# A minibinder for a Chitinophaga tail-specific protease domain protein

The binder covers a broad surface that runs from a group of β-strands, across several loops, to a helical patch rich in aromatic side chains, with charged residues around the rim. The target is a tail-specific protease domain-containing protein from Chitinophaga, and the binder is a helical protein of 93 residues.

Target sequence: MMTRYLITIFLSLAVCPAIAQDCACKANLQFLIDKVEKNYIGFPDKVTAANNKQYHALTDSLLLVADTATMPVCLRLLQQWTGFFHDKHLVVVVNRGGKHPLLDTYFPKTPLPPVAAPSFKILNDQTCLLTIPSARLQFKGIIDSLLALHKERLNKTPHFIIDLRENKGGSTICFDSLLPYLYTNPIISEGATVLATEENIRNLYDVTDYPNISDSMKAVFRKEAAALRAHLGTAYQLWNNDTIRMNQVFPYPQKVSLIINQNVGSSTEMFVLKARQSKKVQLFGTHTAGAVDYSDVVPYKMPCTLFALGIPSSRTLRMPAEVIDNIGIAPGVEIPESCTDWVQYVMEHR

Starting binder: MDDIDEYVDELVDSFAELLRYSNPEDLKKTKKKLEEFRKVLKRLLEEDEDFRFRFVNFSNHFPSSPKFERILAKHGKDLSPKDVAFLLFLLLS

Computed backbone of the complex, before any changes:
């Protein structure tokens, strides 16, 4: 009963053409240097006459060491190079979307810690507390539901504490339902300049090949791409400042205290920059991360599929008048390092 | 494998919030659209290397984007579900 037969073991003589990749660390570092020097909006702000020698000394030193680097060492060298710019959004990371056969051997996965959900507490007759440890867009519904559930209480409570500690960002629309409670006067939402390079335009603005978007939205992106192409080689002001106006100032809460620390970043800093314009708002804690001046990250495939590169393409119009990058947003009231209960401190020093 | 499902779940949750923002009145259609969207996301993450590259590496590092926030501020109530899905996949971190 052996009519089954010749199992055609598919000896594929058709070797798929190897996807050409170059995992030599020096080649990847050279690629990184070229892309950042050409496409990073922050480059002229970060490499100045004062530090130009340090920049070139670091670059030359790392190129020399890269000749013999293993892949784990190479990632550290690439990250050491981007570290010169002190820009949290200028990154080289492990390409978890790649299929390099040694990916998990070189870069074992570490389980992500769980992300805490927003919570609301009534602390006493005078004070409510909302804790928002993350602004990932999936949390917007929870934040909105907590505000809706406690709306009557907030409308008669003089002090509202919003604890933003550890909030590394997400989407600013997570905070939109908070704005009425802190609103006292028109709020400026910052515009930006974009570095008009062909690669930045191609990667973020040339979207006409995608069949899934509306003609209206295609027209928006085509207009932006055309404006940038008319200004190639410049940092072009693509977006003006905008103004948020609301119909009323709520009588309660009378005071809104934001708790911030060194881990507050990105879109949460955008919210803090809006919130601090309010006469109701006081910032407590320590400086934020300072990751809000350079944004709109352009992804680049590295020559080695183990790595992925992200480069900021936009800069806020608030610069150069106020620099927050690598400095952070200062609190109005600093909380001492020795303090173990920041919420209690805020209640006592409101 | 399990990673793909985890990424799909996260993106589906984000899409649901943007649909509620843009189209708050139709929860029934929202659930059906979420299931169709989940199928599209799984296909893209499995079959489209460029989509997988952008989403897997940059959706958690760059959730904040002035371009995305400005589109939502000016156009958010007028976006179709397809526009929302596109903005999540192709331009936003």
């Amino acid at each position: 009963m052996m009519t089954r037969y010749l199992i055609t073991i598919f000896l594929s003589l058709a070797v798929c053409p190897a996807i050409a990749q170059d995992c030599a660390c020096k080649a990847n570092l050279q690629f990184l240097i070229d892309k950042v020097e050409k496409n990073y909006i922050g480059f002229p702000d970060k490499v100045t006459a004062a530090n130009n020698k340090q920049y070139h000394a670091l670059t030359d030193s790392l190129l020399l060491v890269a000749d013999t680097a293993t892949m784990p060492v190479c990632l550290r060298l690439l990250q050491q190079w981007t570290g010169f710019f002190h820009d949290k959004h200028l990154v080289v990371v492990v390409n978890r979307g790649g299929k390099h056969p040694l990916l998990d051997t070189y870069f074992p996965k570490t389980p992500l810690p769980p992300v805490a959900a927003p919570s609301f507490k009534i602390l006493n007759d005078q004070t409510c507390l909302l804790t928002i440890p993350s602004a990932r867009l999936q949390f917007k519904g929870i934040i909105d539901s907590l505000l809706a559930l406690h709306k009557e209480r907030l409308n008669k409570t003089p002090h509202f504490i919003i604890d933003l500690r550890e909030n590394k960002g997400g989407s600013t629309i997570c905070f939109d339902s908070l704005l009425p409670y802190l609103y006292t006067n028109p709020i400026i939402s910052e515009g930006a300049t974009v570095l008009a390079t062909e690669e930045n335009i191609r990667n973020l603005y040339d979207v006409t090949d995608y069949p899934n978007i509306s003609d209206s939205m295609k027209a928006v992106f085509r207009k932006e791409a055309a404006a940038l192409r008319a200004h190639l080689g410049t940092a072009y002001q693509l977006w003006n400042n905008d103004t948020i106006r609301m119909n009323q100032v709520f009588p309660y809460p009378q005071k809104v205290s934001l708790i911030i620390n060194q881990n507050v970043g990105s879109s949460t800093e955008m919210f803090v920059l809006k919130a601090r314009q309010s006469k109701k708002v006081q910032l407590f804690g320590t400086h934020t991360a300072g990751a809000v001046d350079y944004s709109d990250v352009v992804p680049y495939k590295m020559p080695c599929t183990l790595f992925a590169l992200g480069i900021p393409s936009s800069r806020t119009l608030r610069m150069p008048a106020e620099v927050i990058d690598n400095i952070g947003i200062a609190p109005g009231v600093e909380i001492p390092e020795s303090c173990t209960d920041w919420v209690q401190y805020v209640m006592e020093h409101r | 494998m399990d990673d793909i499902d985890e990424y799909v779940d996260e993106l589906v949750d984000s899409f649901a919030e943007l649909l509620r923002y843009s189209n708050p009145e139709d929860l029934k259609k929202t659930k059906k659209k979420l299931e169709e969207f989940r199928k599209v996301l799984k296909r893209l993450l499995e079959e489209d290397e460029d989509f997988r590259f952008r989403f897997v590496n940059f959706s958690n590092h760059f959730p904040s984007s002035p371009k995305f926030e400005r589109i939502l501020a000016k156009h958010g109530k007028d976006l179709s579900p397809k526009d929302v899905a596109f903005l999540l996949f192709l331009l936003l971190s």

Every structure and binding effect here comes from computational prediction, not measurement. Each variant is compared with the template, the best design up to that point.

## F58D

F58D in the binder's third helix gives a much poorer predicted binder. The template's F58 lies against target P299, A308, L309 and G310, whereas the aspartate variant has no reliable pose. A carboxylate is costly to strip of water and probably cannot replace a ring on this nonpolar surface.

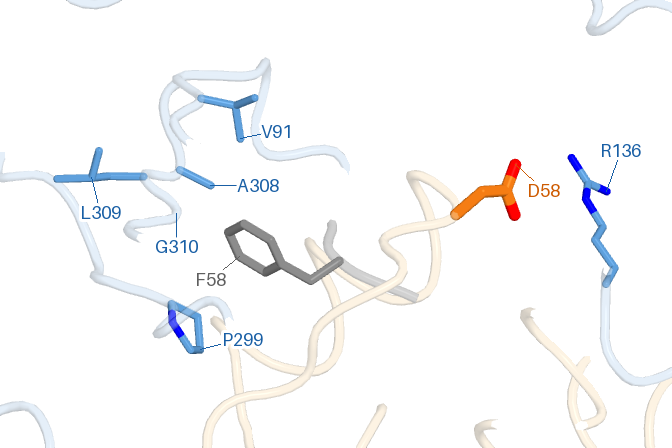
F58D laid onto the template's pose near target P299, A308, L309 and G310, with the old side chain gray, the new one orange and target residues blue. Dashes in these pictures mark polar contacts in a single prediction; a bond that most other predictions lack is treated as absent in the text.

## E17I and R54A

With E17I and R54A together, the variant is a poorer predicted binder. In the first helix, E17 rests on target L137 and K140 and hydrogen-bonds to the G141 backbone. Isoleucine touches target Q138 and K140 but cannot make that bond. In the third helix, A54 keeps the arginine's contact with target P299. Either substitution could be responsible.

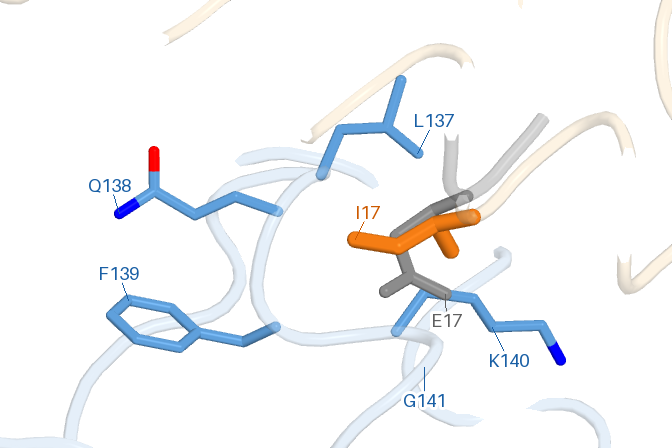
E17I beside target L137, Q138, K140 and G141.

## V56T

V56T is about as good a predicted binder as the template, which stays. V56 in the third helix touches target R96 and G97, and threonine retains only G97. The two side chains have similar shapes, which may be why this spot beside a loop tolerates a hydroxyl.

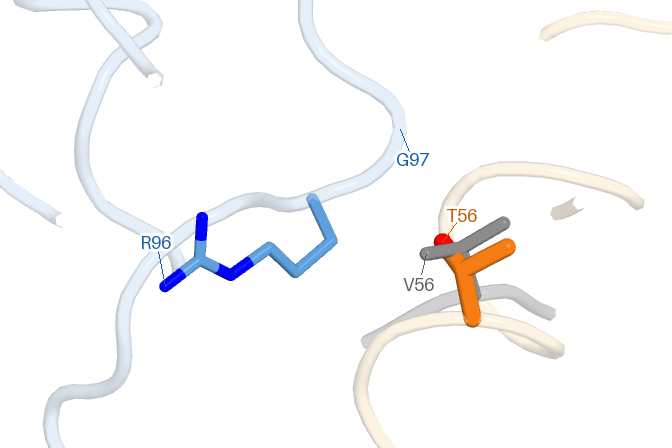
V56T with target R96 and G97.

## R54M

Changing R54 alone, to methionine, makes a poorer predicted binder. M54 still meets target P299, but the pose shifts: binder E49 loses its salt bridge to target K301, and binder F58 leaves target A308. Both variants lacking R54 keep the proline contact yet fare worse, suggesting that arginine's charged tip helps seat this helix.

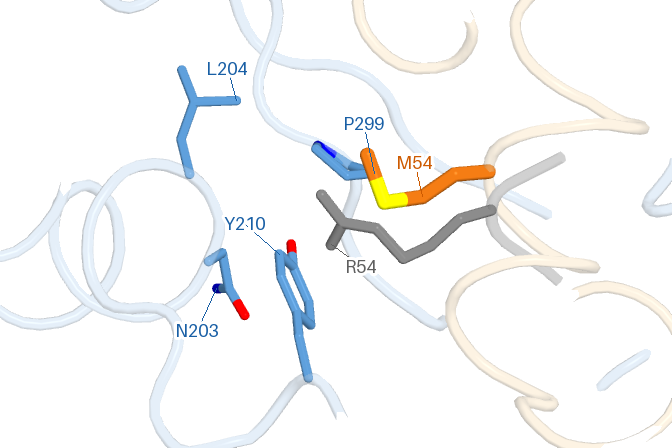
R54M among target N203, L204, Y210 and P299.

## D13Q and F68Q

The pair D13Q and F68Q is neither a better nor a poorer predicted binder, and is not retained. Position 13, in the first helix, only grazes target Q138 with either side chain. F68, in the fourth, brushes target S171, while Q68 has no consistent partner. There seems to be little interface to lose at either site.

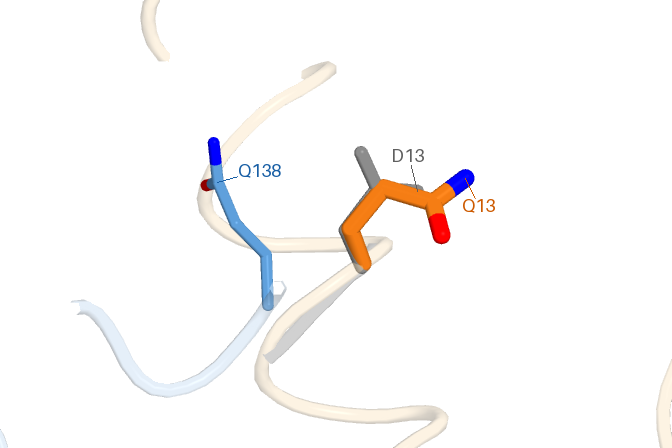
D13Q next to target Q138.

## P63F

P63F yields a better predicted binder and becomes the template. Proline, near the end of the third helix, sits against target G170. Phenylalanine reaches target L137, and its backbone hydrogen-bonds to target S171. Binder F58 and H61 also pick up target V297. The gain plausibly combines a hydrophobic partner for the leucine with a backbone freed from proline's ring.

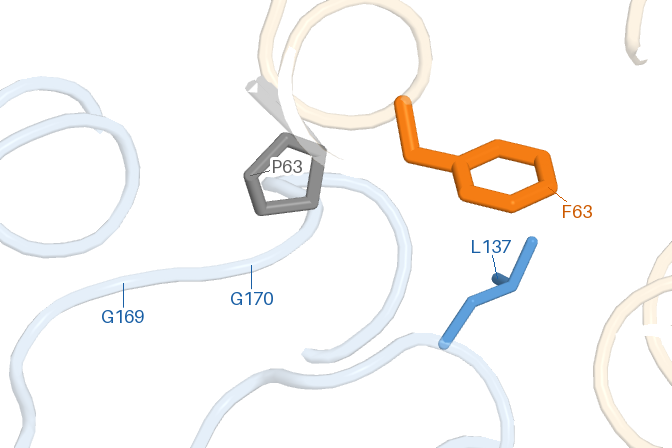
P63F with target L137, G169 and G170.

## L90G

A better predicted binder also comes from L90G, which is carried forward. L90 in the fifth helix contacts target V207 and F221, while glycine only skims target Y210. Elsewhere, binder Y21 gains target I173, and binder K74 forms a salt bridge with target D242. Losing hydrophobic contact does not itself explain an improvement, though removing bulk may let the binder settle differently.

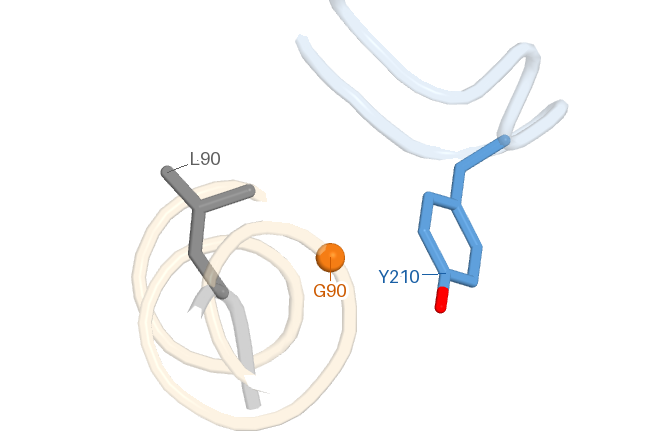
L90G near target Y210, with the L90 binder superposed on the variant's pose.

## S64Y

The S64Y variant is a poorer predicted binder. S64, at the end of the third helix, nestles against target G170 and shares a backbone hydrogen bond with it. Tyrosine instead contacts target H89, S266, S267, M270 and S295, and binder F63 loses its bond to target S171. The ring probably disturbs a close backbone fit that is worth more than the added contacts.

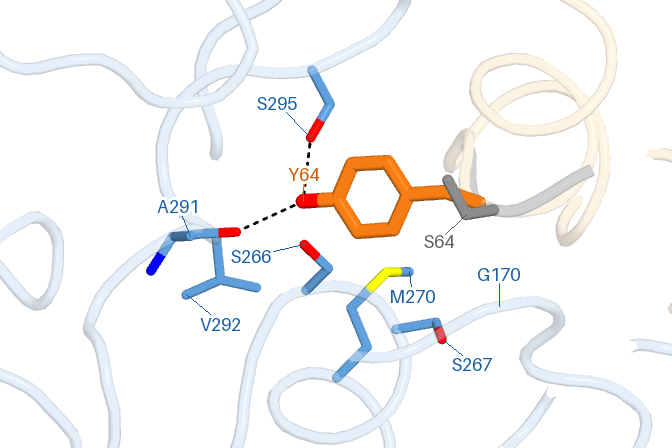
S64Y among target G170, S266, S267, M270 and S295.

## P66F

Phenylalanine in place of P66 makes a poorer predicted binder too. Proline starts the fourth helix against target S295 and D296. F66 spreads to target A192, W239, M270 and T316 and makes a backbone hydrogen bond to D296, but binder S64 no longer packs against target G170. Proline suits the first turn of a helix, and its compact rigidity may hold this segment in place.

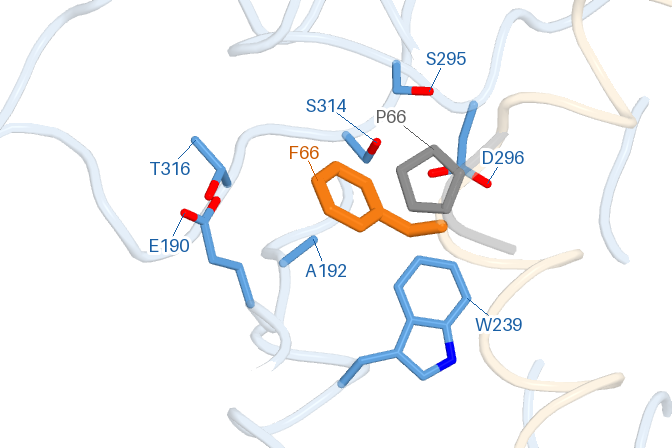
P66F with target A192, W239, S295, D296 and T316.

## S64G

Trimming S64 to glycine produces a poorer predicted binder. The backbone bond to target G170 survives, but the packing there goes, and binder E17 and L18 lose target L137. Taken with S64Y, this suggests that the site needs a small side chain, with glycine offering too little and tyrosine too much.

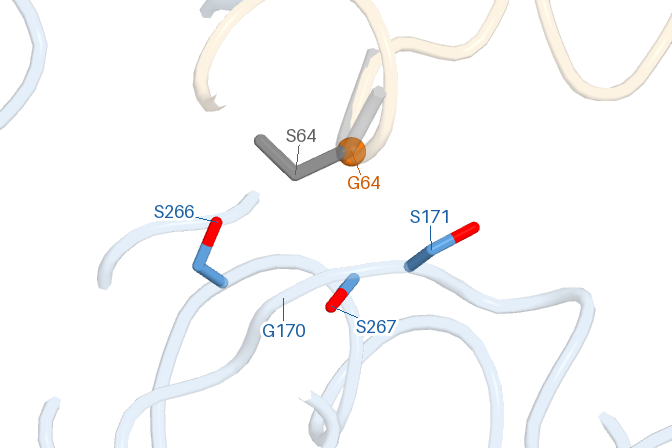
S64G beside target G170, S171, S266 and S267.

## S65Y

S65Y is a much poorer predicted binder. Serine, in the turn between the third and fourth helices, lies against target D296. Tyrosine keeps that contact and adds packing and a hydrogen bond to the backbone of target V297. However, the pose moves, and binder E17 and L18 come away from target L137. The turn apparently cannot accommodate the ring without displacing the binder.

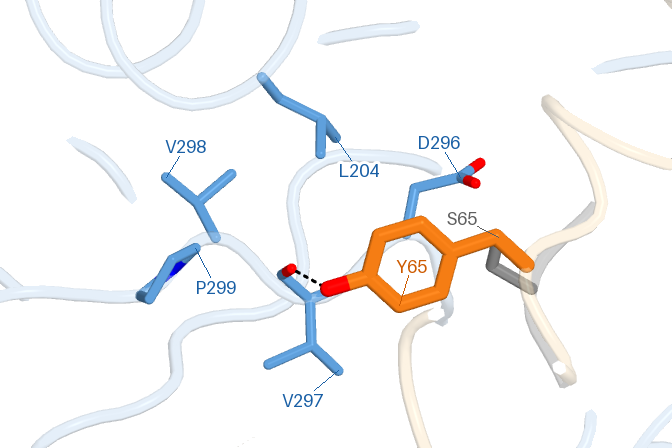
S65Y with target L204, D296, V297 and P299.

## L91K and S93M

Together, L91K and S93M give a better predicted binder, and both enter the template. L91 in the fifth helix contacts target F221, whereas lysine lightly touches target R202, N203, L204 and D206. At the C-terminus, S93 grazes target Y210, and methionine finds no lasting contact. Lysine may suit the polar rim near D206, but these faint contacts do not explain the gain, and neither substitution is tested alone.

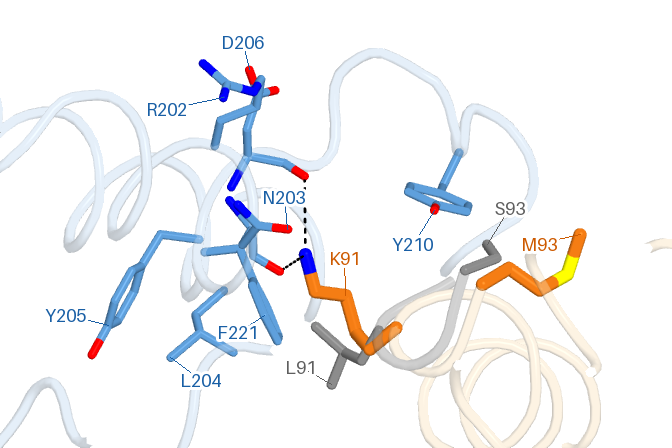
L91K and S93M near target R202, N203, L204, D206, Y210 and F221.

## E69L and F86V

Combining E69L with F86V results in a poorer predicted binder. E69 in the fourth helix rests on target T172 and forms a salt bridge with K274, which leucine cannot do. F86 in the fifth helix spans target V207, Y210, I213, M217 and F221, while the shorter valine reaches only Y210 and I213. Both losses are plausible causes, and this variant cannot separate them.

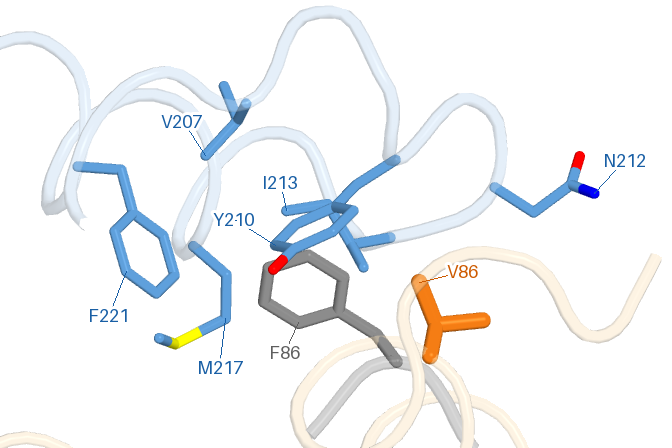
F86V against target V207, Y210, I213, M217 and F221.

## N60S

N60S is an essentially equivalent predicted binder, so the template is unchanged. N60 in the third helix lies just within reach of target R136 and G170, and serine only of G170. Exchanging small polar residues at such a marginal contact probably costs little.

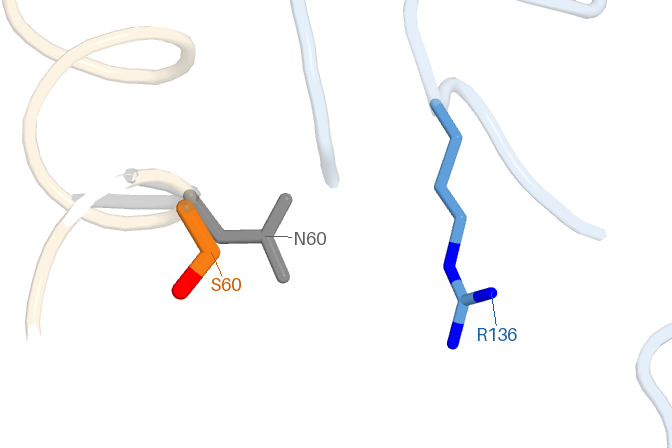
N60S near target R136.

## What this target wants from a binder

The best design carries P63F, L90G, L91K and S93M. It is a much better predicted binder than the start, with a confidently modelled interface.

Its sequence: MDDIDEYVDELVDSFAELLRYSNPEDLKKTKKKLEEFRKVLKRLLEEDEDFRFRFVNFSNHFFSSPKFERILAKHGKDLSPKDVAFLLFGKLM

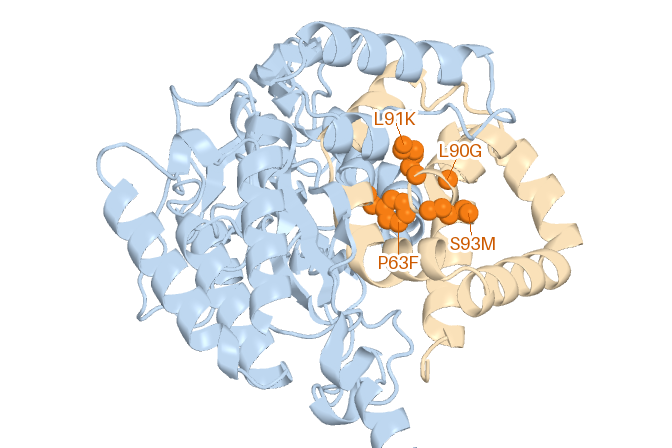
The whole final complex, with the target pale blue, the binder pale orange and side chains that differ from the start as orange spheres.

The predictions favor large nonpolar side chains at binder position 58, against target P299 and A308 to G310, and at 63, against target L137. Binder F86 covers the target's hydrophobic patch from V207 to F221 and looks worth keeping, although it is changed only as part of a pair. Binder F53, N57 and K67 also make extensive modelled contacts, but no variant tests them.

Between these anchors, the predictions favor compact residues, with S64, S65 and P66 fitted closely to the target loops around G170 and D296. They support arginine at 54, which hydrogen-bonds to target N203 in the best design, and less directly the glutamates at 17 and 69. Near the C-terminus they prefer glycine to leucine at 90, along with the K91 and M93 pair, while 13, 56, 60 and 68 tolerate the polar residues tried.

The changes to avoid are an acid at 58, glycine at 64 and aromatic rings at 64 to 66, where extra contacts consistently accompany poorer predicted binding.